# Designing a minibinder for a GPW/gp25 family protein

An exposed strand beside a helix poses two chemical problems at once. The strand offers backbone hydrogen bonds that need a well-aligned partner, while the helix mixes greasy patches with polar groups that are costly to bury unpaired. This site on a GPW/gp25 family protein presented both to a 65-residue minibinder.

Target sequence: MTNLNEITYIDWQLKLNAIGGVAEGADDINQCIAIILLTKKGSVPHRPTFGSDIYKYIDYPINEATPNIVREATDAITMWETRIKINSIEVEIEESILTVKVEWTLKDSNANGVAEVSYDTTA

Starting binder: PSRRFKMNLKLYENGIYGLYSVIEDEDEEYFWAVVDKNGNLLYGYADSEEEVEQLKAEAKAKLLQ

Co-folded model of the target and the binder:
């Protein structure tokens, strides 16, 4: 007996496999960057410096938040994701959502990508 | 409407970053900032890349003192 959730799950997996073939290396890097940025420093046992302190700045005025967020993102990514060079970081706020986009290039090639994370600036 | 900054960054000494962004509007303006590892921050606006670099250098000197 096949239930509806199993059919939806299989369909979801087929869509990811079709897209995943294009983004296998880039998807891995984007996921790693997202984890680095979204993880609070001190929250990982035995790795207290893993992550970023971006969350401390998301409710600051954008002119003050942006430089601190860019510094934090650059430092965290450079420390923990060594396969890439950061080309630029874009910070955007729309409504209550702060979005950080990281454009990167692989050190060993001209392949590039964009990682994106978002924060809800309201409690 | 969103506020957006695409930052051009440069790492200075002692973990100090110099940053700037072009602000897209009718009068081209530049946002610049200098921030250290502790979050001490100086920032402002400028009318040219040349002015940006001078203001960042002055701000860097202040943060290094």
């Amino acid at each position: 007996m096949t239930n509806l959730n199993e059919i939806t799950y299989i369909d979801w997996q087929l869509k990811l496999n079709a897209i995943g073939g294009v983004a296998e290396g880039a998807d891995d890097i984007n996921q790693c960057i997202a984890i680095i940025l979204l993880t609070k420093k001190g929250s990982v046992p035995h790795r207290p410096t893993f992550g970023s302190d971006i969350y401390k700045y998301i409710d600051y005025p954008i002119n003050e938040a942006t430089p601190n967020i860019v510094r934090e993102a650059t430092d965290a990514i450079t420390m923990w994701e060594t396969r890439i060079k950061i080309n630029s970081i874009e910070v955007e706020i729309e409504e209550s959502i702060l979005t950080v986009k990281v454009e990167w290039t692989l050190k060993d090639s001209n392949a590039n990508g964009v990682a994106e994370v978002s924060y809800d600036t309201t409690a | 409407p969103s506020r957006r900054f695409k930052m051009n960054l440069k790492l200075y000494e002692n973990g100090i970053y110099g940053l700037y962004s072009v602000i897209e509007d009718e009068d081209e303006e530049y946002f610049w900032a200098v921030v250290d590892k502790n979050g001490n921050l100086l920032y402002g606006y400028a009318d040219s890349e040349e002015e940006v670099e001078q203001l960042k250098a002055e701000a860097k000197a202040k943060l290094l003192q």

All structures and binding outcomes here were predicted, not measured.

In the starting model, the binder's first strand paired with the target's, with backbone hydrogen bonds from R3, F5 and M7 to target I93, V91 and I89, respectively. The rest of the binder's sheet lay against the helical stretch from target I62 to D75. Each mutant was made from the best design so far, called the working design, and compared with it. Residues belong to the binder unless marked as the target's.

1. N38D placed a negative charge at a loop position with no lasting target contact. Predicted binding stayed about where it was, and the substitution was set aside. D38 also stayed clear of the target, which probably explains why the charge mattered so little.

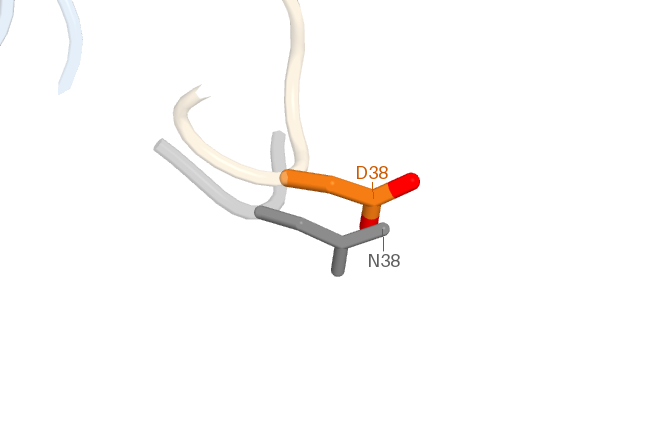
N38D, with the old side chain in gray and the new in orange; target residues, blue in these close-ups, are too distant to appear. Each close-up shows one of several predicted models, with close polar atoms joined by dashes; the text counts only contacts that most of the models share.

2. Y20E exchanged a second-strand aromatic ring, which had no steady partner on the target, for an acid. Modelled binding was worse than that of the working design, and the mutant had no reliable placement. Target contacts do not explain this, though the tyrosine may have supported the binder's own fold.

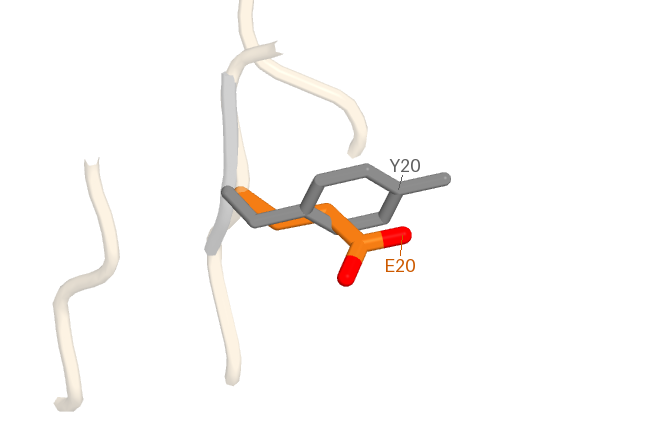
Y20E, with no target residue near enough to show.

3. F31M+L41I changed two residues facing the helix: F31 rested on target N63 and P67, and L41 on target E64 and P67. The pair was predicted to reduce affinity sharply, and no dependable complex emerged. Losing the flat ring or moving the leucine's branch could each have spoiled the fit around the proline.

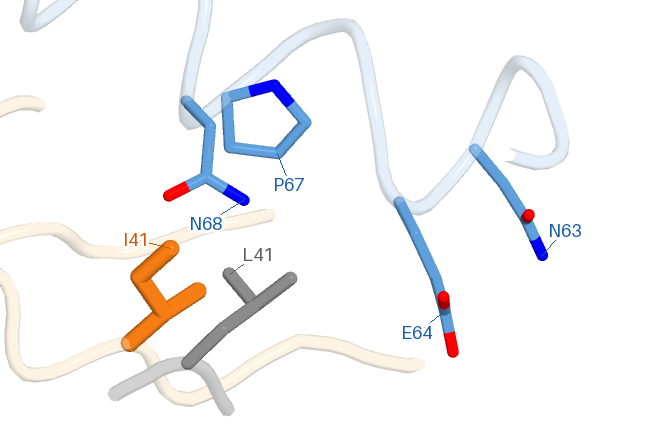
L41I beside target N63, E64, P67 and N68.

4. K6E+M7L altered the pairing strand, where K6 grazed target S88, I89, E90 and E103, and the M7 side chain lay against target T66 and V70. In the model, this mutant engaged the target far less strongly than the working design did. Its position was uncertain. Glutamate may have repelled the target's nearby acids, or leucine may have fitted poorly where flexible methionine had been.

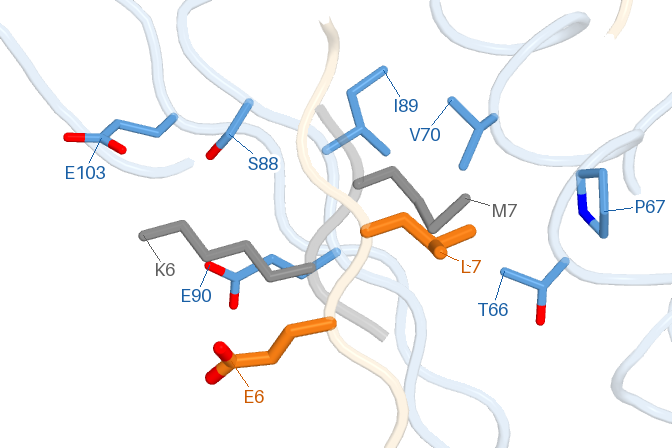
K6E+M7L with target T66, V70, S88, I89, E90 and E103.

5. K6G+L9M removed the same lysine side chain and replaced a first-strand leucine that brushed target V70 and T74. The computed association deteriorated badly, leaving no clear binding mode. Glycine often destabilizes strands and may have loosened this one, but the methionine's effect could not be separated.

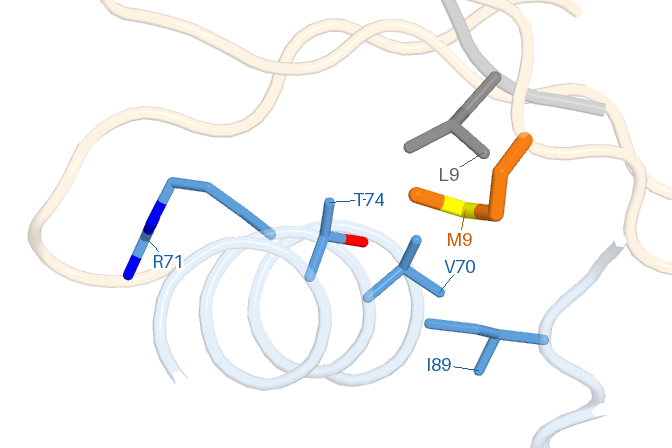
L9M, overlaid on the working design's pose, with target V70, R71, T74 and I89.

6. K6R+M7V kept the positive charge near the target's acids and shortened the side chain touching target T66 and V70. Predicted binding got much worse, with no trustworthy pose. Both mutants that replaced M7 fared badly, suggesting that its reach mattered, although both also changed K6.

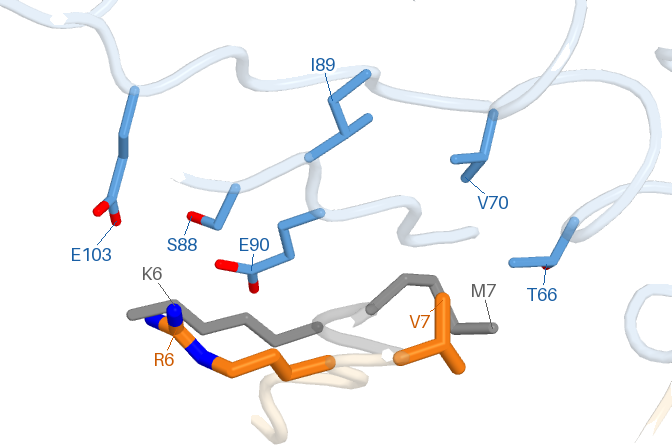
K6R+M7V, overlaid on the working design's pose, with target T66, V70, E90 and E103.

7. L41V trimmed the fourth-strand residue that leaned on target E64 and P67. Modelled binding was better than before, and this mutant became the working design. V41 still touched target P67, while both it and Y43 lost contact with target E64. Target N68 gained packing from V35 and a hydrogen bond from the G39 backbone, so the smaller side chain plausibly let the sheet settle against that part of the helix.

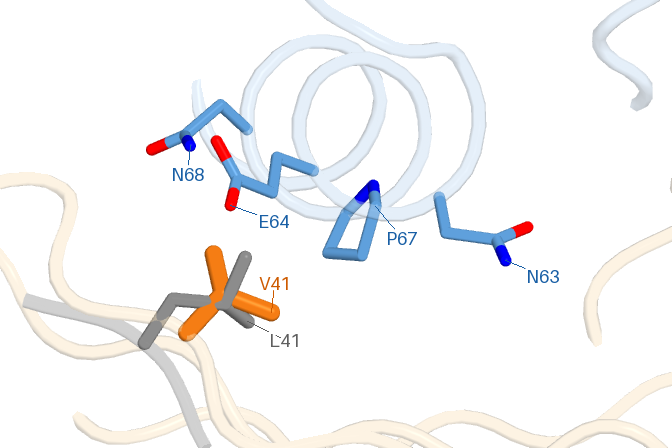
L41V beside target N63, E64, P67 and N68.

8. L19K introduced a charge where a second-strand leucine sat against target P67. It was predicted to reduce affinity greatly, and the binder could not be placed with confidence. The likely cost was stripping water from a lysine over a nonpolar patch.

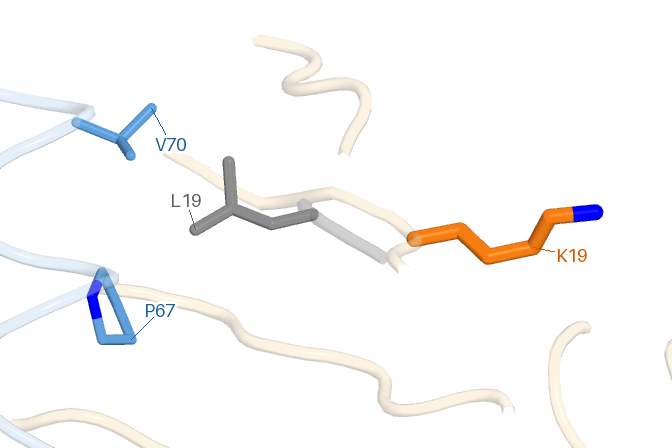
L19K, overlaid on the working design's pose, with target P67 and V70.

9. L11E+Y43Q replaced a first-strand leucine with no regular target contact and a fourth-strand tyrosine resting on target N63. The mutant was computed to engage the target much less strongly, without a convincing pose. Glutamine lacks the ring's broad packing surface, and glutamate may have disturbed the binder's fold. Either could have been responsible.

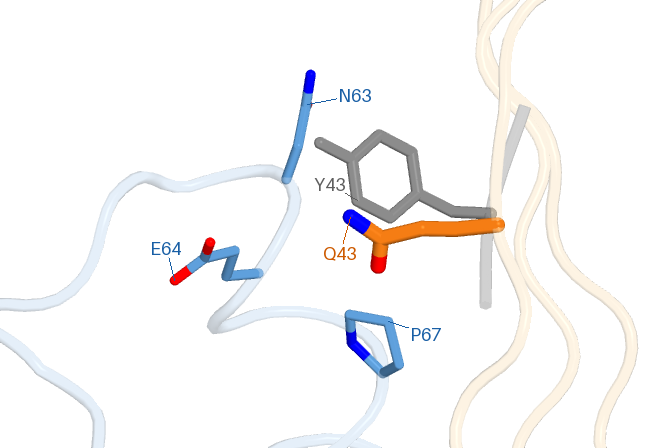
Y43Q near target N63, E64 and P67.

10. F5Y+V35D added a hydroxyl to the ring touching target I62 and T66, and put an acid in place of the third-strand valine against target P67, N68 and R71. The predicted association deteriorated severely, and no clear arrangement remained. Despite the nearby arginine, aspartate may have been too costly to bury, and the same could hold for the hydroxyl.

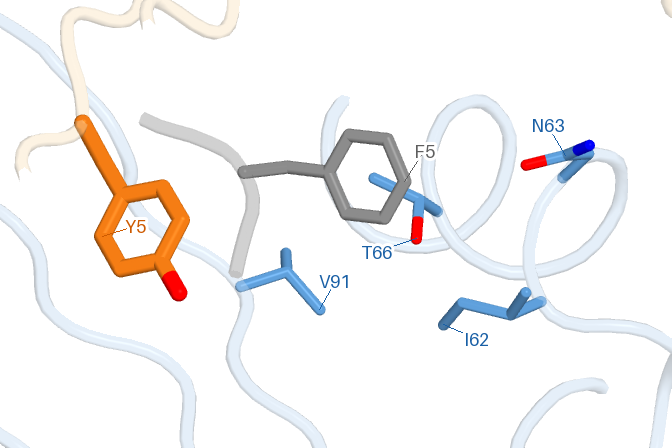
F5Y, overlaid on the working design's pose, with target I62, N63, T66 and V91.

11. S2D+V35M changed a loop serine touching target E94, along with the same helix-facing valine. Modelled binding got far worse, and the new contacts could not be trusted. Aspartate might have repelled target E94, while methionine might have been too long for the valine's space.

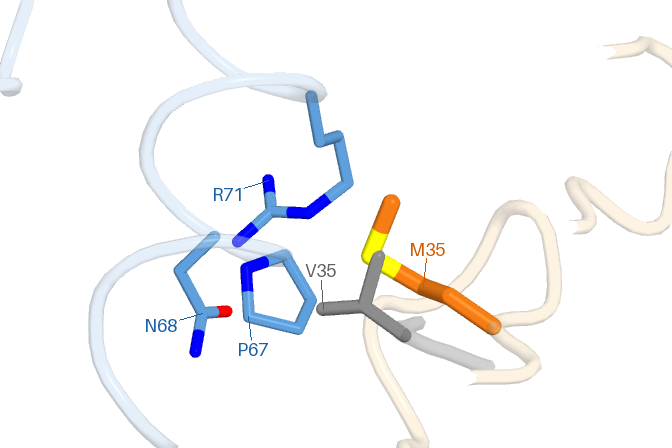
V35M with target P67, N68 and R71.

12. S2V+A33Y made the residue beside target E94 nonpolar and enlarged a third-strand alanine lying on target P67. Together they were predicted to reduce affinity steeply. With no reliable complex to inspect, one reasonable guess is that tyrosine wedged the sheet away from the helix, though S2V may have contributed.

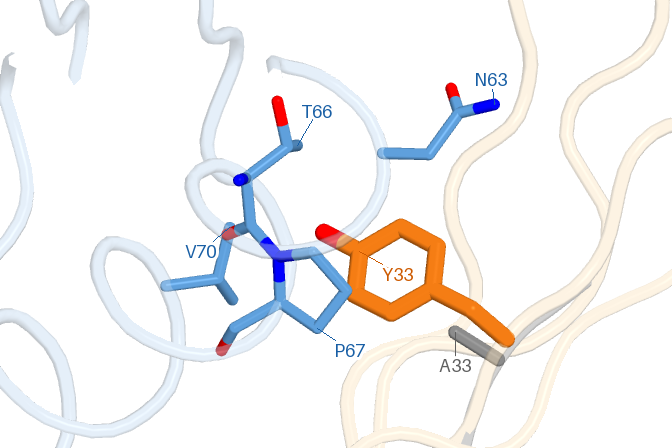
A33Y, overlaid on the working design's pose, with target N63, T66, P67 and V70.

13. F5R+D36E replaced the ring against target I62 and T66 and lengthened a third-strand residue whose backbone hydrogen-bonded to target R71. The mutant was expected to engage the target far less strongly, and its placement was unresolved. Glutamate could in principle keep a backbone bond, so charge on the ring's greasy patch seemed the likelier cause, but neither substitution was tested alone.

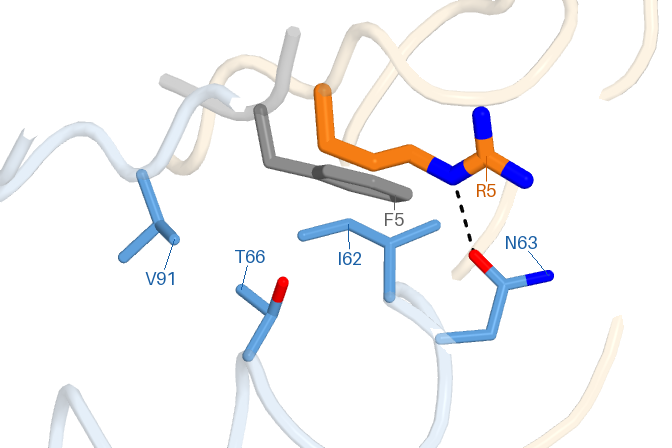
F5R near target I62, N63, T66 and V91.

14. R4I removed a first-strand arginine that formed salt bridges with target E90 and E92. The computed association roughly held, and the working design kept R4. I4 lay against target E92. Exposed salt bridges often contribute little, and isoleucine's preference for strands may have offset their loss.

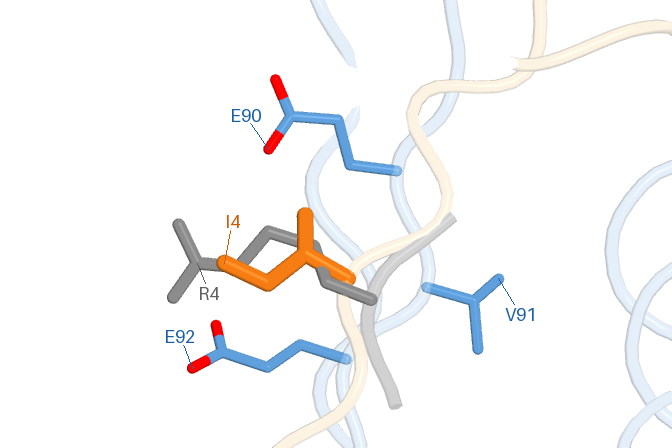
R4I opposite target E90, V91 and E92.

15. L9I+N38D reshaped the leucine that by now rested on target V70 and T74, and revisited the loop position away from the interface. The predicted association improved greatly, and both substitutions were carried forward. I9 kept target V70 and traded target T74 for S88 and I89, while D38 still made no steady contact. K6 also settled onto target S88, and R4 lost its salt bridge to target E92. Since N38D alone had changed little in the starting design, L9I probably drove the gain, perhaps by tightening the junction between the paired strands.

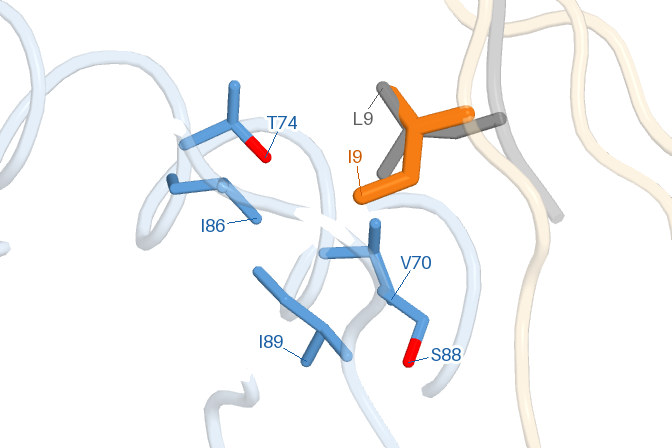
L9I among target V70, T74, I86, S88 and I89.

16. K10E+D25E reversed a first-strand charge and lengthened a loop acid, neither in sustained contact with the target. Predicted binding got better, and the pair joined the working design. Neither glutamate found a steady target partner, so the contacts leave this gain unexplained.

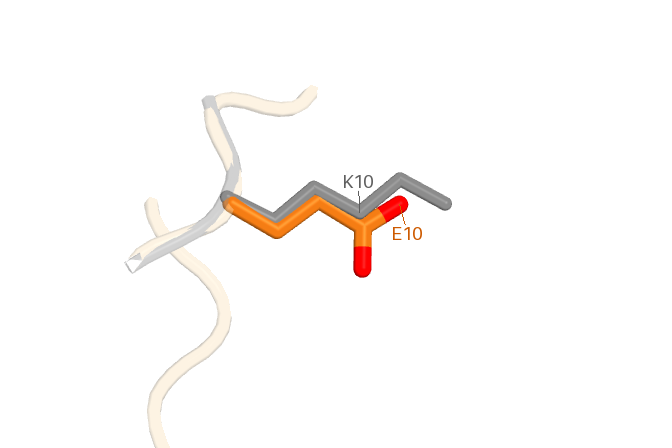
K10E, with no target residue within drawing range.

17. Y17N shrank a second-strand tyrosine that lay across target R71, T74 and D75 and hydrogen-bonded to that aspartate. Modelled binding was far worse than that of the working design. N17 kept none of those contacts, and V35 lost touch with target N68. Asparagine can form hydrogen bonds too, but it was probably too short to reach the helix.

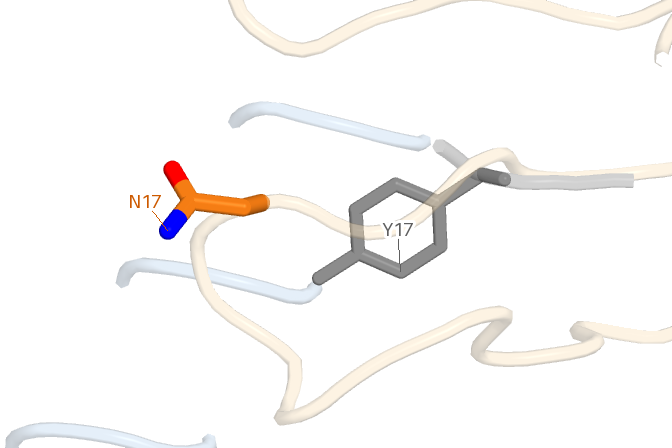
Y17N, with the earlier binder overlaid on the new pose and no target residues drawn.

The best design was L9I+K10E+D25E+N38D+L41V. It was predicted to bind far better than the starting binder, with a confidently modelled interface.

Final binder: PSRRFKMNIELYENGIYGLYSVIEEEDEEYFWAVVDKDGNVLYGYADSEEEVEQLKAEAKAKLLQ

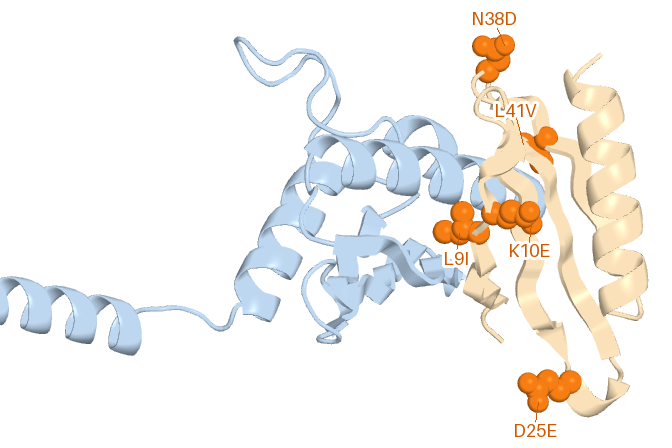
The final complex, with the target in pale blue, the binder in pale orange and the substituted side chains as orange spheres.

For this target, the predictions favored a sheet that pairs with the exposed strand and fits closely over the neighboring helix. The backbones of binder positions 3, 5 and 7 made the pairing, supported by nonpolar side chains: phenylalanine at 5 against target I62 and T66, methionine at 7 against target T66 and V70, and isoleucine at 9 between target V70 and I89. Around target P67, the favored set was L19 with the compact A33, V35 and V41. Aromatic residues flanked this patch, with F31 and Y43 at target N63 and Y17 reaching target D75. The backbones of D36 and G39 added hydrogen bonds to target R71 and N68, whereas the salt bridges from position 4 appeared dispensable.

The clearest things to avoid were lysine at 19, a short side chain at 17 and, even outside the interface, glutamate at 20. Paired substitutions argued more tentatively against charge at 5 or 35, extra bulk at 33 or 35, and replacing K6, M7 or the rings at 31 and 43.